The starting design was an 89-residue minibinder that lay against its target mainly through its third and fourth helices. The target was an insertion element IS150 protein InsJ-like helix-turn-helix domain-containing protein, or possibly one domain of it. All structures and binding effects described here were computed, not measured, and may be mistaken.

Target sequence: MAIINEITMDIVKNAEDGESINSLASKIGFAYSAVYRWISELERYGVISLIRKGNKNVIKINKNLIYKKFKELNDAVSVIEKDNIFWNLVKTLKLRMRFAKGTAATIWTKGSFITGDFYDRIYFLEVEKKDIGNLKKALKKEGIAYTEGELSNKRPLAWVIEKENLKIEKKEGLPIMPLEELVEWCNGLYLENILEQLNLLYNLGLDVRYSEVSTNV

Starting design: SNESLLDQAPPKEVQAYARKVVKEIIADNEKNNPKFRKLSKEQKEEYMMFKEHGKVVKKVMKEFGIVDSIEISQLKTAVLIQINKVFKE

This is the structural model for those sequences.
């Protein structure tokens, strides 16, 4: 607990080789004494070394196992922060767009079918041609990655699909494909587990059964 | 380095094998799955993305001994992209 905190996370995220402690403290917005203290703790774990150059100490980054774990944790936190920004952005934009496919299934099932089981934080958005440029501009402004089929390992990742004549419903403020259309989509693709969950949640009266011809294993 | 571990793509040989497995599973569904044969091209792509994706990922994981959670996440993305590319050819 003591070594993993807001200051040490920021130190490891932002520190550069040869940088002074004062420069780092200014950059991350913490007092010099606090940064110095926590650099001393990181030094005990081999993540940072203080190297004497003349009358000052400069930072050396040691990319050991503990350093890598700090980077992994920082990456995970950044993903969650950007995820919250993404969801709020989509709620507030006045564009002809909607969540679709697996993302729509996740939203309509209240998270019971989590898209993350396959695609952790990849979100499918359909958008009309007239608004696709505005969507991309808004995502780029907030530093949120998007793709139209190009490889990206960044998260969250908006998979942007051009589609005209969208029918758009609202669920908890989110623009989304209509439930009826989602049911038709699931049925047409033999997505029986999702369809069963939708049927139960919304009392659709569907004769939904696990398909005997669904998949070969 | 400034590079995020999550931003790294799988090695080229893993991506190439993933593409091969995607094509093999499509061919298997074309041969052995009458429901798949009735689907449009767009629906076949979606079927691969949302129903068969896990099968592709598992085959690639077994071939290369991939067990690390970060590498698996990178692979899941790469498989989605390979499916999309195959259906755009």
């Amino acid at each position: 607990m003591a070594i993993i905190n807001e200051i040490t996370m920021d130190i490891v995220k932002n520190a550069e080789d040869g940088e002074s402690i004062n420069s780092l403290a200014s950059k991350i917005g913490f007092a010099y004494s606090a940064v110095y203290r926590w650099i001393s703790e990181l030094e005990r774990y081999g993540v940072i070394s203080l190297i004497r150059k003349g009358n000052k100490n400069v930072i050396k980054i040691n990319k050991n196992l503990i350093y890598k774990k700090f980077k992994e944790l920082n990456d995970a936190v950044s993903v969650i922060e950007k995820d919250n920004i993404f969801w709020n952005l989509v709620k507030t934009l006045k564009l002809r767009m909607r969540f679709a496919k697996g993302t729509a299934a996740t939203i309509w099932t209240k998270g019971s079918f989590i898209t993350g089981d396959f695609y952790d934080r990849i979100y499918f958005l359909e958008v009309e041609k007239k608004d696709i440029g505005n969507l991309k501009k808004a995502l780029k402004k907030e530093g949120i990655a998007y793709t139209e089929g190009e490889l990206s390992n960044k998260r969250p990742l908006a998979w942007v699909i051009e589609k005209e004549n969208l029918k758009i419903e609202k669920k908890e403020g989110l623009p989304i494909m209509p439930l009826e259309e989602l049911v038709e989509w699931c049925n047409g693709l033999y997505l029986e587990n999702i369809l069963e969950q939708l049927n139960l949640l919304y009392n659709l009266g569907l004769d939904v059964r696990y398909s005997e011809v669904s998949t070969n294993v | 380095s400034n590079e995020s571990l999550l931003d790294q793509a799988p090695p080229k040989e893993v991506q190439a094998y993933a593409r091969k497995v995607v094509k093999e599973i499509i061919a298997d569904n074309e041969k052995n799955n009458p429901k798949f044969r009735k689907l449009s091209k767009e629906q076949k792509e979606e079927y691969m993305m949302f129903k068969e994706h896990g099968k592709v990922v598992k085959k690639v994981m077994k071939e290369f001994g991939i067990v690390d959670s970060i590498e698996i996440s990178q692979l899941k993305t790469a498989v989605l992209i390979q499916i999309n590319k195959v259906f755009k050819e």

On binder helix 3, E46 formed a salt bridge with target K101 and a hydrogen bond with target W185, while F50 nestled among target K101, G102, F124, W185 and L191. Binder K51 paired with target E192. On binder helix 4, L80, I81 and N84 lay against target W159, and I81 also reached target G149 and L151. Near the binder's N-terminus, D7 and Q8 made backbone hydrogen bonds to target N153. Each trial edited the parent sequence, meaning the best design up to that point, and was judged against it.

## Trial 1: L80->K

The edit L80->K put a long, positively charged side chain on binder helix 4, where leucine had rested against target W159. The variant was predicted to bind worse. K80 lay against target G116, D117 and D120 instead, but formed no salt bridge with either aspartate. Lysine is costly to remove from water, and it probably gained too little here to replace a nonpolar contact.

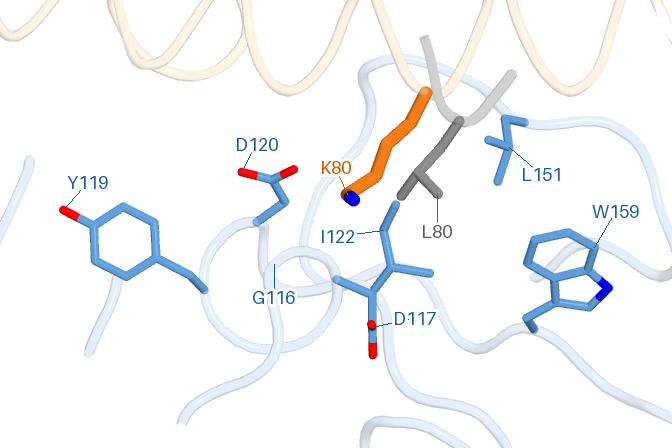
The L80->K edit near target D117, D120 and W159, with the old side chain in gray, the new one in orange and target residues in blue. The close-ups each come from a single predicted structure, whose polar contacts are dashed; the discussion ignores those that don't recur across predictions.

## Trial 2: E46->R and Q74->Y

This trial combined E46->R on helix 3 with Q74->Y on helix 4. E46 had paired with target K101, hydrogen-bonded to W185 and touched L189, whereas Q74 had only grazed target N153. The result was a large predicted loss. The binder could not be placed reliably on the target, so no new contacts could be read. An arginine facing the positive K101 was a plausible cause, although the tyrosine may also have contributed.

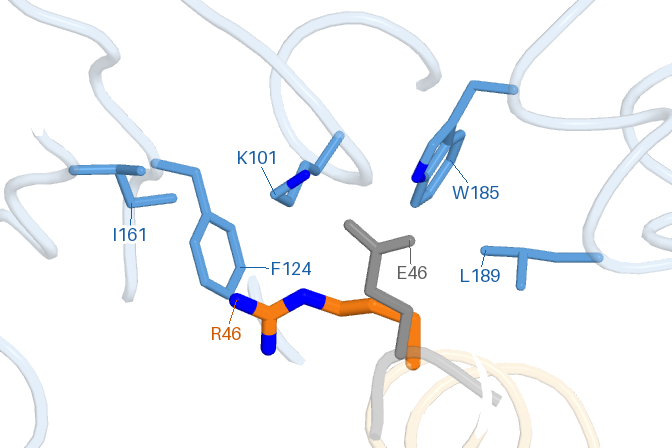
The E46->R edit with target K101, W185 and L189.

## Trial 3: Q43->I

Q43 on binder helix 3 had leaned on target L189, and Q43->I replaced it with a branched hydrocarbon. Predicted binding was essentially unchanged, and the parent sequence was kept. I43 made only slight contact with L189. A nonpolar side chain can suit a leucine neighbor, but this shorter one apparently did not reach far enough to profit.

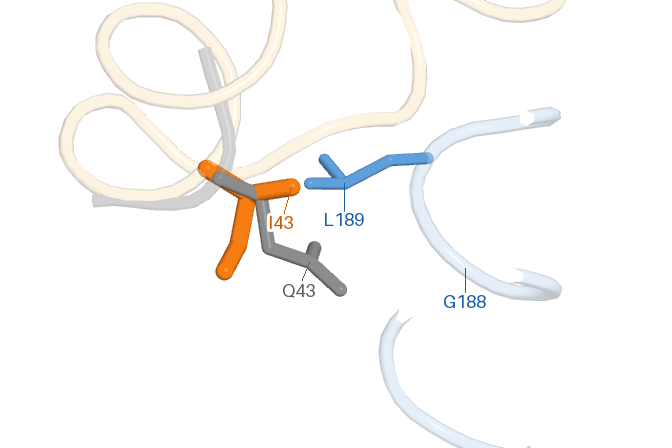
The Q43->I edit beside target G188 and L189.

## Trial 4: S73->A

The edit S73->A removed a hydroxyl from helix 4, where serine had just brushed target R155. This design was predicted to bind better and became the parent sequence. A73 made no lasting contact with the target. Elsewhere, binder I81 gained a contact with target N153, and binder D7 lost one with target K154. Alanine favors helices more than serine does, so the benefit may have come indirectly, through the stability or seating of helix 4.

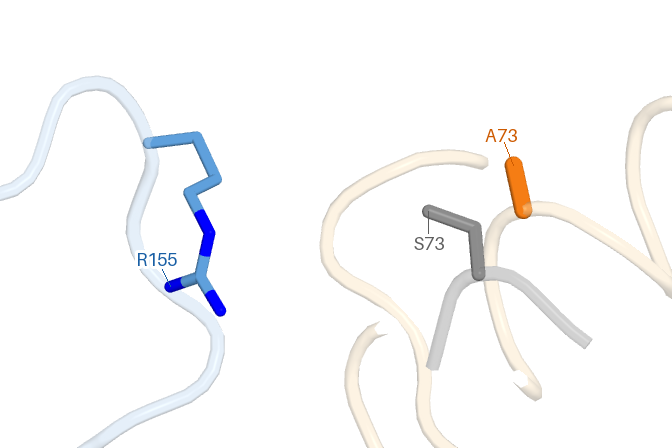
The S73->A edit near target R155.

## Trial 5: I81->L

In the new parent sequence, I81 on helix 4 fitted against the target loop at L151, S152 and N153. The edit I81->L kept the side chain's size but moved its branch point. A large loss was predicted. L81 retained only a glancing contact with L151, and binder N84 lost its hydrogen bond to the backbone of target G149. Farther off, binder E42 lost a salt bridge with target K101, and a few new contacts elsewhere did not compensate. The fit against this loop seemed to depend on shape more than on hydrophobicity.

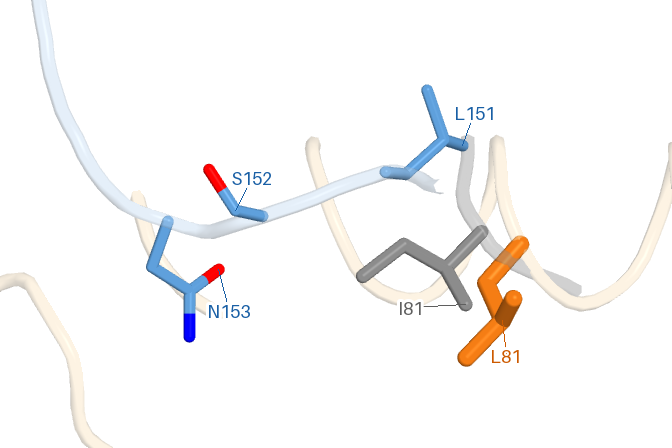
The I81->L edit against target L151, S152 and N153.

## Trial 6: I81->W

The edit I81->W placed a broad aromatic ring where isoleucine had met target L151, S152 and N153. It was predicted to bind worse, though by less than the leucine variant. W81 lay against L151 alone, and the bonds from binder N84 and E42 were again lost, even as binder D7 gained a salt bridge with target K154. The ring probably kept some useful contact while disturbing how the helix sat along the loop.

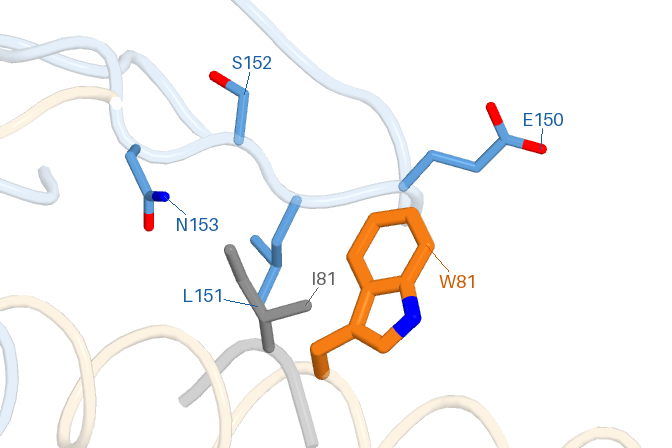
The I81->W edit beside target E150, L151, S152 and N153.

## Trial 7: Y47->M

Y47 on binder helix 3 had only skimmed target L189 and Y190, and Y47->M exchanged its ring for a flexible, nonpolar chain. The prediction showed no real change, so the edit was set aside. M47 still lightly touched L189. Neither side chain engaged the target closely, which likely explained the tolerance.

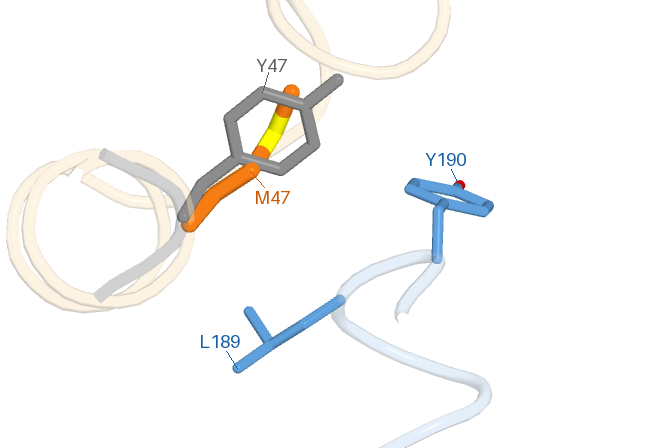
The Y47->M edit near target L189 and Y190.

## Trial 8: E46->A

The edit E46->A trimmed away the carboxylate that had paired with target K101 and accepted a hydrogen bond from W185. The glutamate had also rested on L189. The variant was predicted to bind far worse. A46 kept only the L189 contact, the binder shifted on the target, and binder T77 and I81 lost contacts with target N153 and S152, respectively. Because this edit stood alone, it isolated the value of E46, whose polar bonds appeared to hold the whole binder in register.

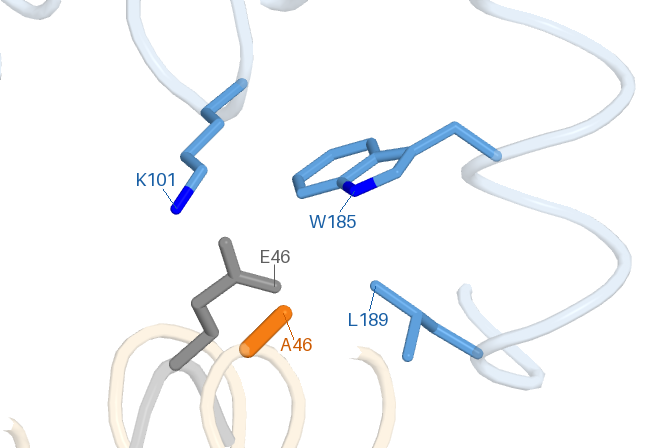
The E46->A edit with target K101, W185 and L189.

## Trial 9: E42->K

One helical turn from E46, binder E42 also formed a salt bridge with target K101. The edit E42->K reversed its charge. Predicted binding stayed about level, and the parent sequence stood. K42 sat close to the like-charged K101 with no evident penalty. E46 was still present, which suggested that it was the essential partner and that the E42 bridge was secondary.

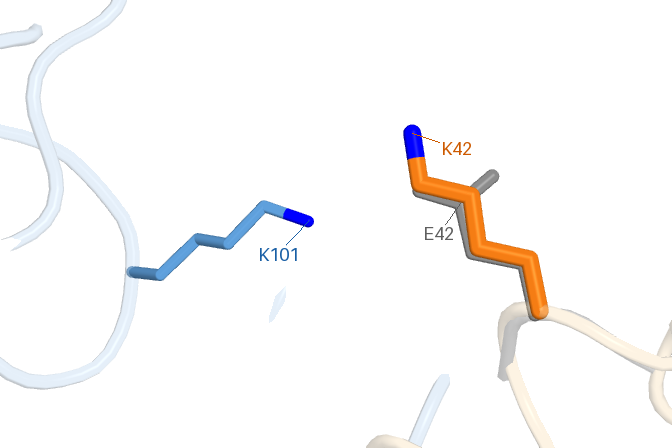
The E42->K edit next to target K101.

## Trial 10: K58->E and K88->R

This trial joined K58->E on helix 3 with K88->R at the end of helix 4. K58 had made no persistent target contact, and K88 had grazed target G149. The pair gave a predicted gain, and both edits entered the parent sequence. E58 remained out of contact, while R88 lay against G149 and hydrogen-bonded to its backbone. Arginine's guanidinium group is well suited to bonding with backbone carbonyls, but the gain could not be assigned to either edit alone.

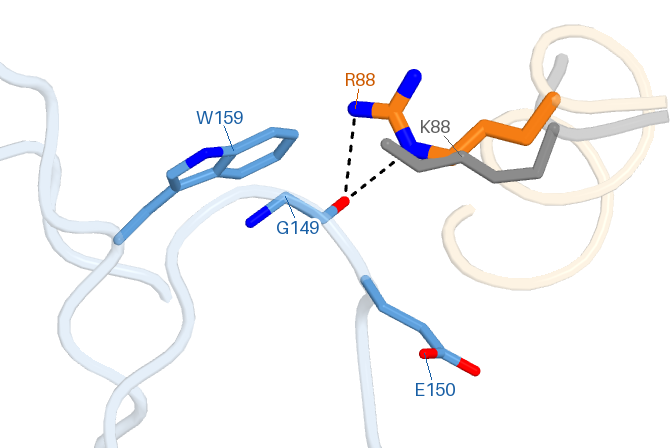
The K88->R edit with target G149, E150 and W159.

## Trial 11: N29->L

The edit N29->L made a position on binder helix 1 nonpolar, where asparagine had not engaged the target. The predicted effect was neutral, and the edit was not kept. L29 likewise stayed clear of the target, so its hydrophobic surface presumably had nothing to offer the interface.

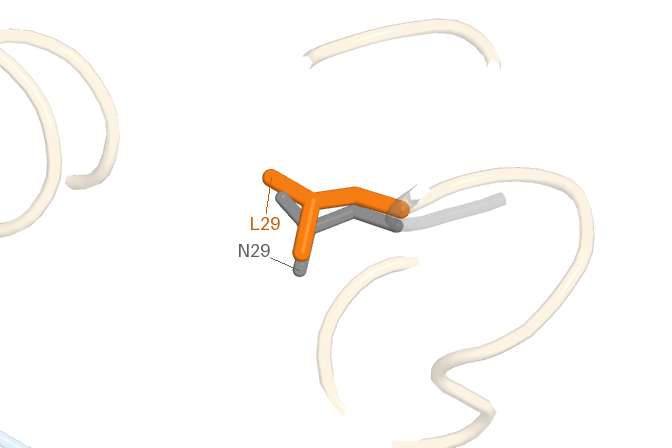
The N29->L edit, with no target residue close enough to be drawn.

## Trial 12: I81->N

With I81 now lying against target S152 and N153, the edit I81->N introduced a compact polar side chain. This variant was predicted to bind about as well as the parent sequence, which was retained. N81 touched target L151 and hydrogen-bonded to its backbone, while binder N84 lost those same interactions. Binder L6 and Q8 gained backbone hydrogen bonds to target N153, and binder T77 lost its bond to target D120. The loop thus seemed to accept either isoleucine's shape or an amide that could bond to its backbone, neither of which leucine or tryptophan supplied.

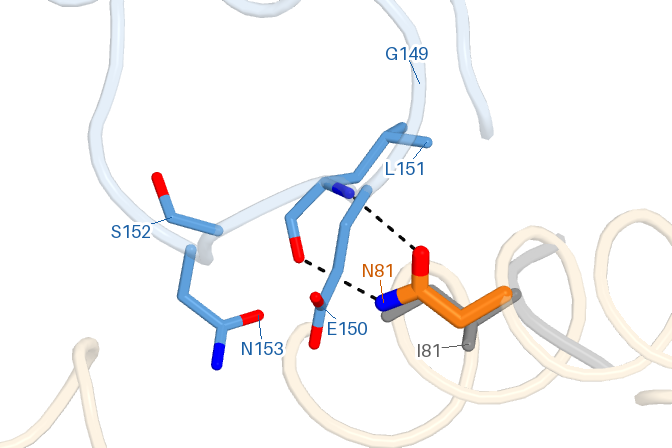
The I81->N edit along the target loop from G149 to N153.

## Trial 13: K51->M

K51 on helix 3 had hydrogen-bonded to the backbone of target Y190, lain against L191 and paired with E192. The edit K51->M kept a long chain but removed the charge. No appreciable gain or loss was predicted, and lysine stayed. M51 touched L191 and N193 without either polar bond. Those bonds may have repaid little more than the cost of taking lysine out of water, leaving the shared L191 contact as the useful part.

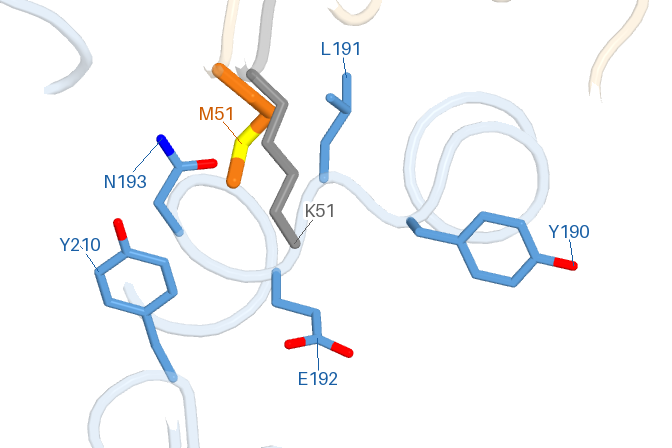
The K51->M edit near target Y190, L191, E192 and N193.

## Trial 14: A73->S and R88->L

Here A73->S restored the original serine, and R88->L replaced arginine with a shorter, nonpolar residue. A73 had lightly touched target D120, and R88 had bonded to the backbone of target G149. Together the edits left predicted binding much the same, and neither was carried forward. S73 hydrogen-bonded to D120, while L88 gave up G149 and rested on target E150. One new bond may have offset the lost one, but the result cautioned against treating either A73 or R88 as indispensable.

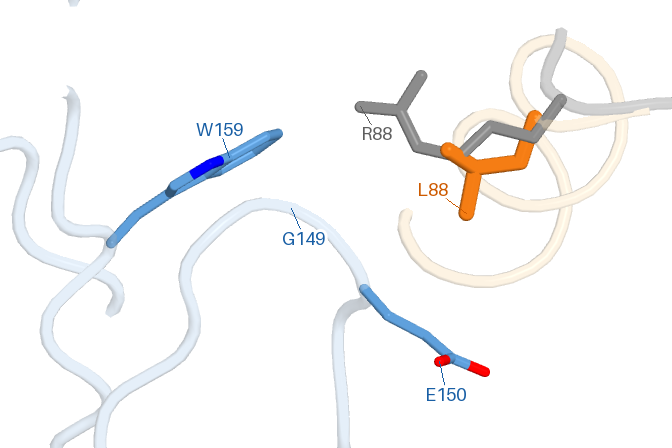
The R88->L edit with target G149, E150 and W159.

## Trial 15: K35->Y

K35 on binder helix 2 had lain against target Y190, and K35->Y offered that ring an aromatic partner. The prediction hardly moved, so the parent sequence remained. Y35 touched the same tyrosine. Lysine's hydrocarbon stem can also cover an aromatic face, and it apparently did so about equally well.

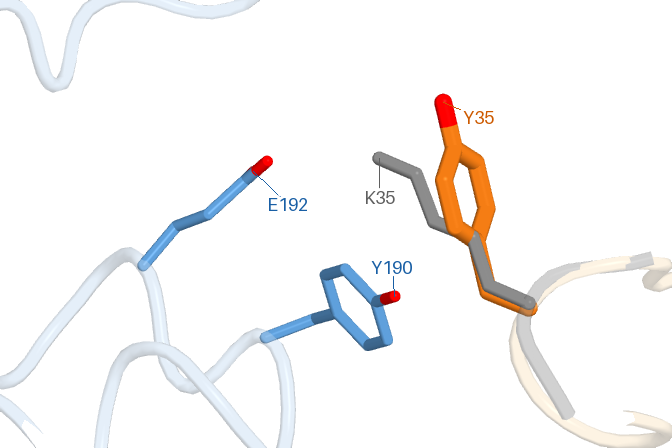
The K35->Y edit beside target Y190 and E192.

## Trial 16: F50->L and L80->I

This trial paired F50->L on helix 3 with L80->I on helix 4. F50 had sat among target G102, F124, W185 and L191, and L80 now rested on target D120. The combination was predicted to bind comparably and was not adopted. L50 kept W185 and L191 but exchanged its other neighbors for target T115 and F118. I80 only skimmed target D117, D120, I122 and L151. Both positions stayed nonpolar, which may explain why the pair was tolerated when lysine at 80 was not.

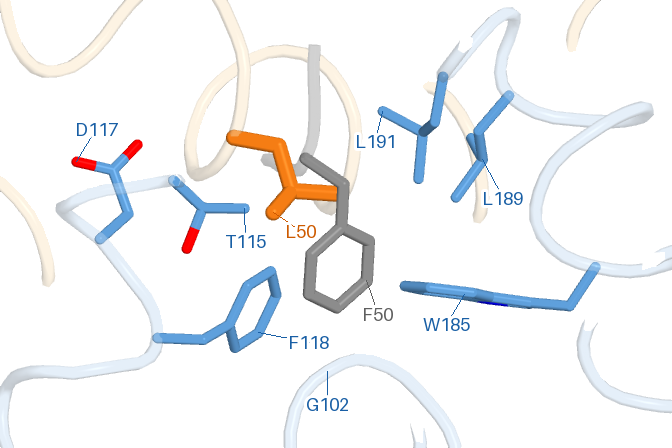
The F50->L edit among target G102, T115, F118, W185 and L191.

## Trial 17: A9->E

The edit A9->E added a negative charge to the binder's N-terminal loop, where alanine had made slight contact with target N153. It produced a predicted gain and was taken into the parent sequence. E9 touched N153 just as lightly, and no new interaction appeared, so the contacts did not explain the improvement.

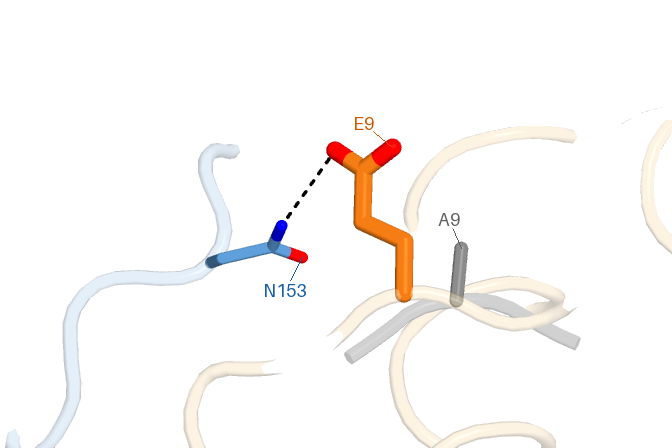
The A9->E edit near target N153.

## Trial 18: K35->Y

The edit K35->Y was applied again, now in the parent sequence carrying E9, where K35 still lay against target Y190. Once more, predicted binding was about unchanged, and lysine was kept. Y35 took over the Y190 contact, binder L39 lost its own contact with that ring, and binder E46 gained a hydrogen bond to target W185. The tyrosine appeared to rearrange contacts without adding to their overall worth.

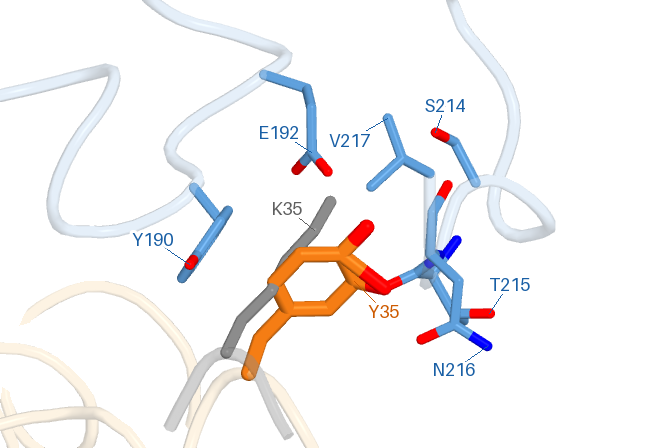
The K35->Y edit with target Y190, E192 and the stretch from S214 to V217.

## The resulting design

The best design overall came from trial 17 and carried A9->E, K58->E, S73->A and K88->R. It was predicted to bind far better than the starting design, with a confidently modelled interface.

Final design: SNESLLDQEPPKEVQAYARKVVKEIIADNEKNNPKFRKLSKEQKEEYMMFKEHGKVVEKVMKEFGIVDSIEIAQLKTAVLIQINKVFRE

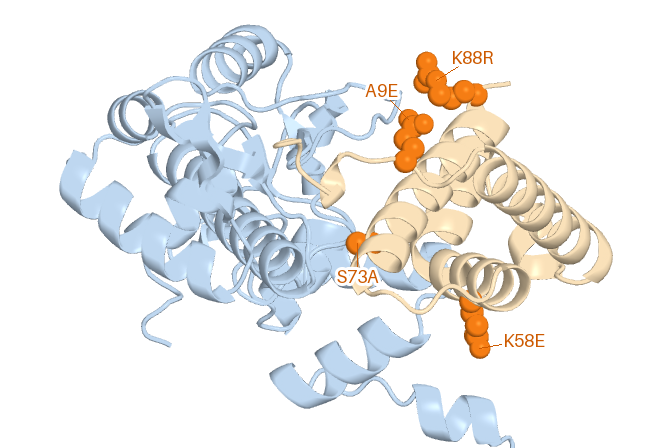
The whole final complex, with the target in pale blue, the binder in pale orange and the side chains that differ from the start as orange spheres.

## What the target wanted from a binder

The predictions favored a binder held at two main sites. On helix 3, they favored glutamate at position 46 to pair with target K101, and a hydrophobic residue at 50 against target W185 and L191. On helix 4, they favored a nonpolar residue at 80 and isoleucine, or alternatively asparagine, at 81 against the target loop from L151 to N153. In the final model, binder N84 and R88 also bonded to the target backbone around G149, binder T77 bonded to target D120, and binder residues 3 to 6 met target K71 and D75, though none of these was tested alone.

Alanine at 73, glutamate at 9 and the E58 and R88 pair brought predicted gains, but only R88 made a clear new contact of its own. Positions 29, 35, 42, 43, 47 and 51 tolerated the substitutions tried, even where a salt bridge was given up. The changes to avoid, according to the predictions, were removing the carboxylate at 46, placing lysine at 80, and putting leucine or tryptophan at 81.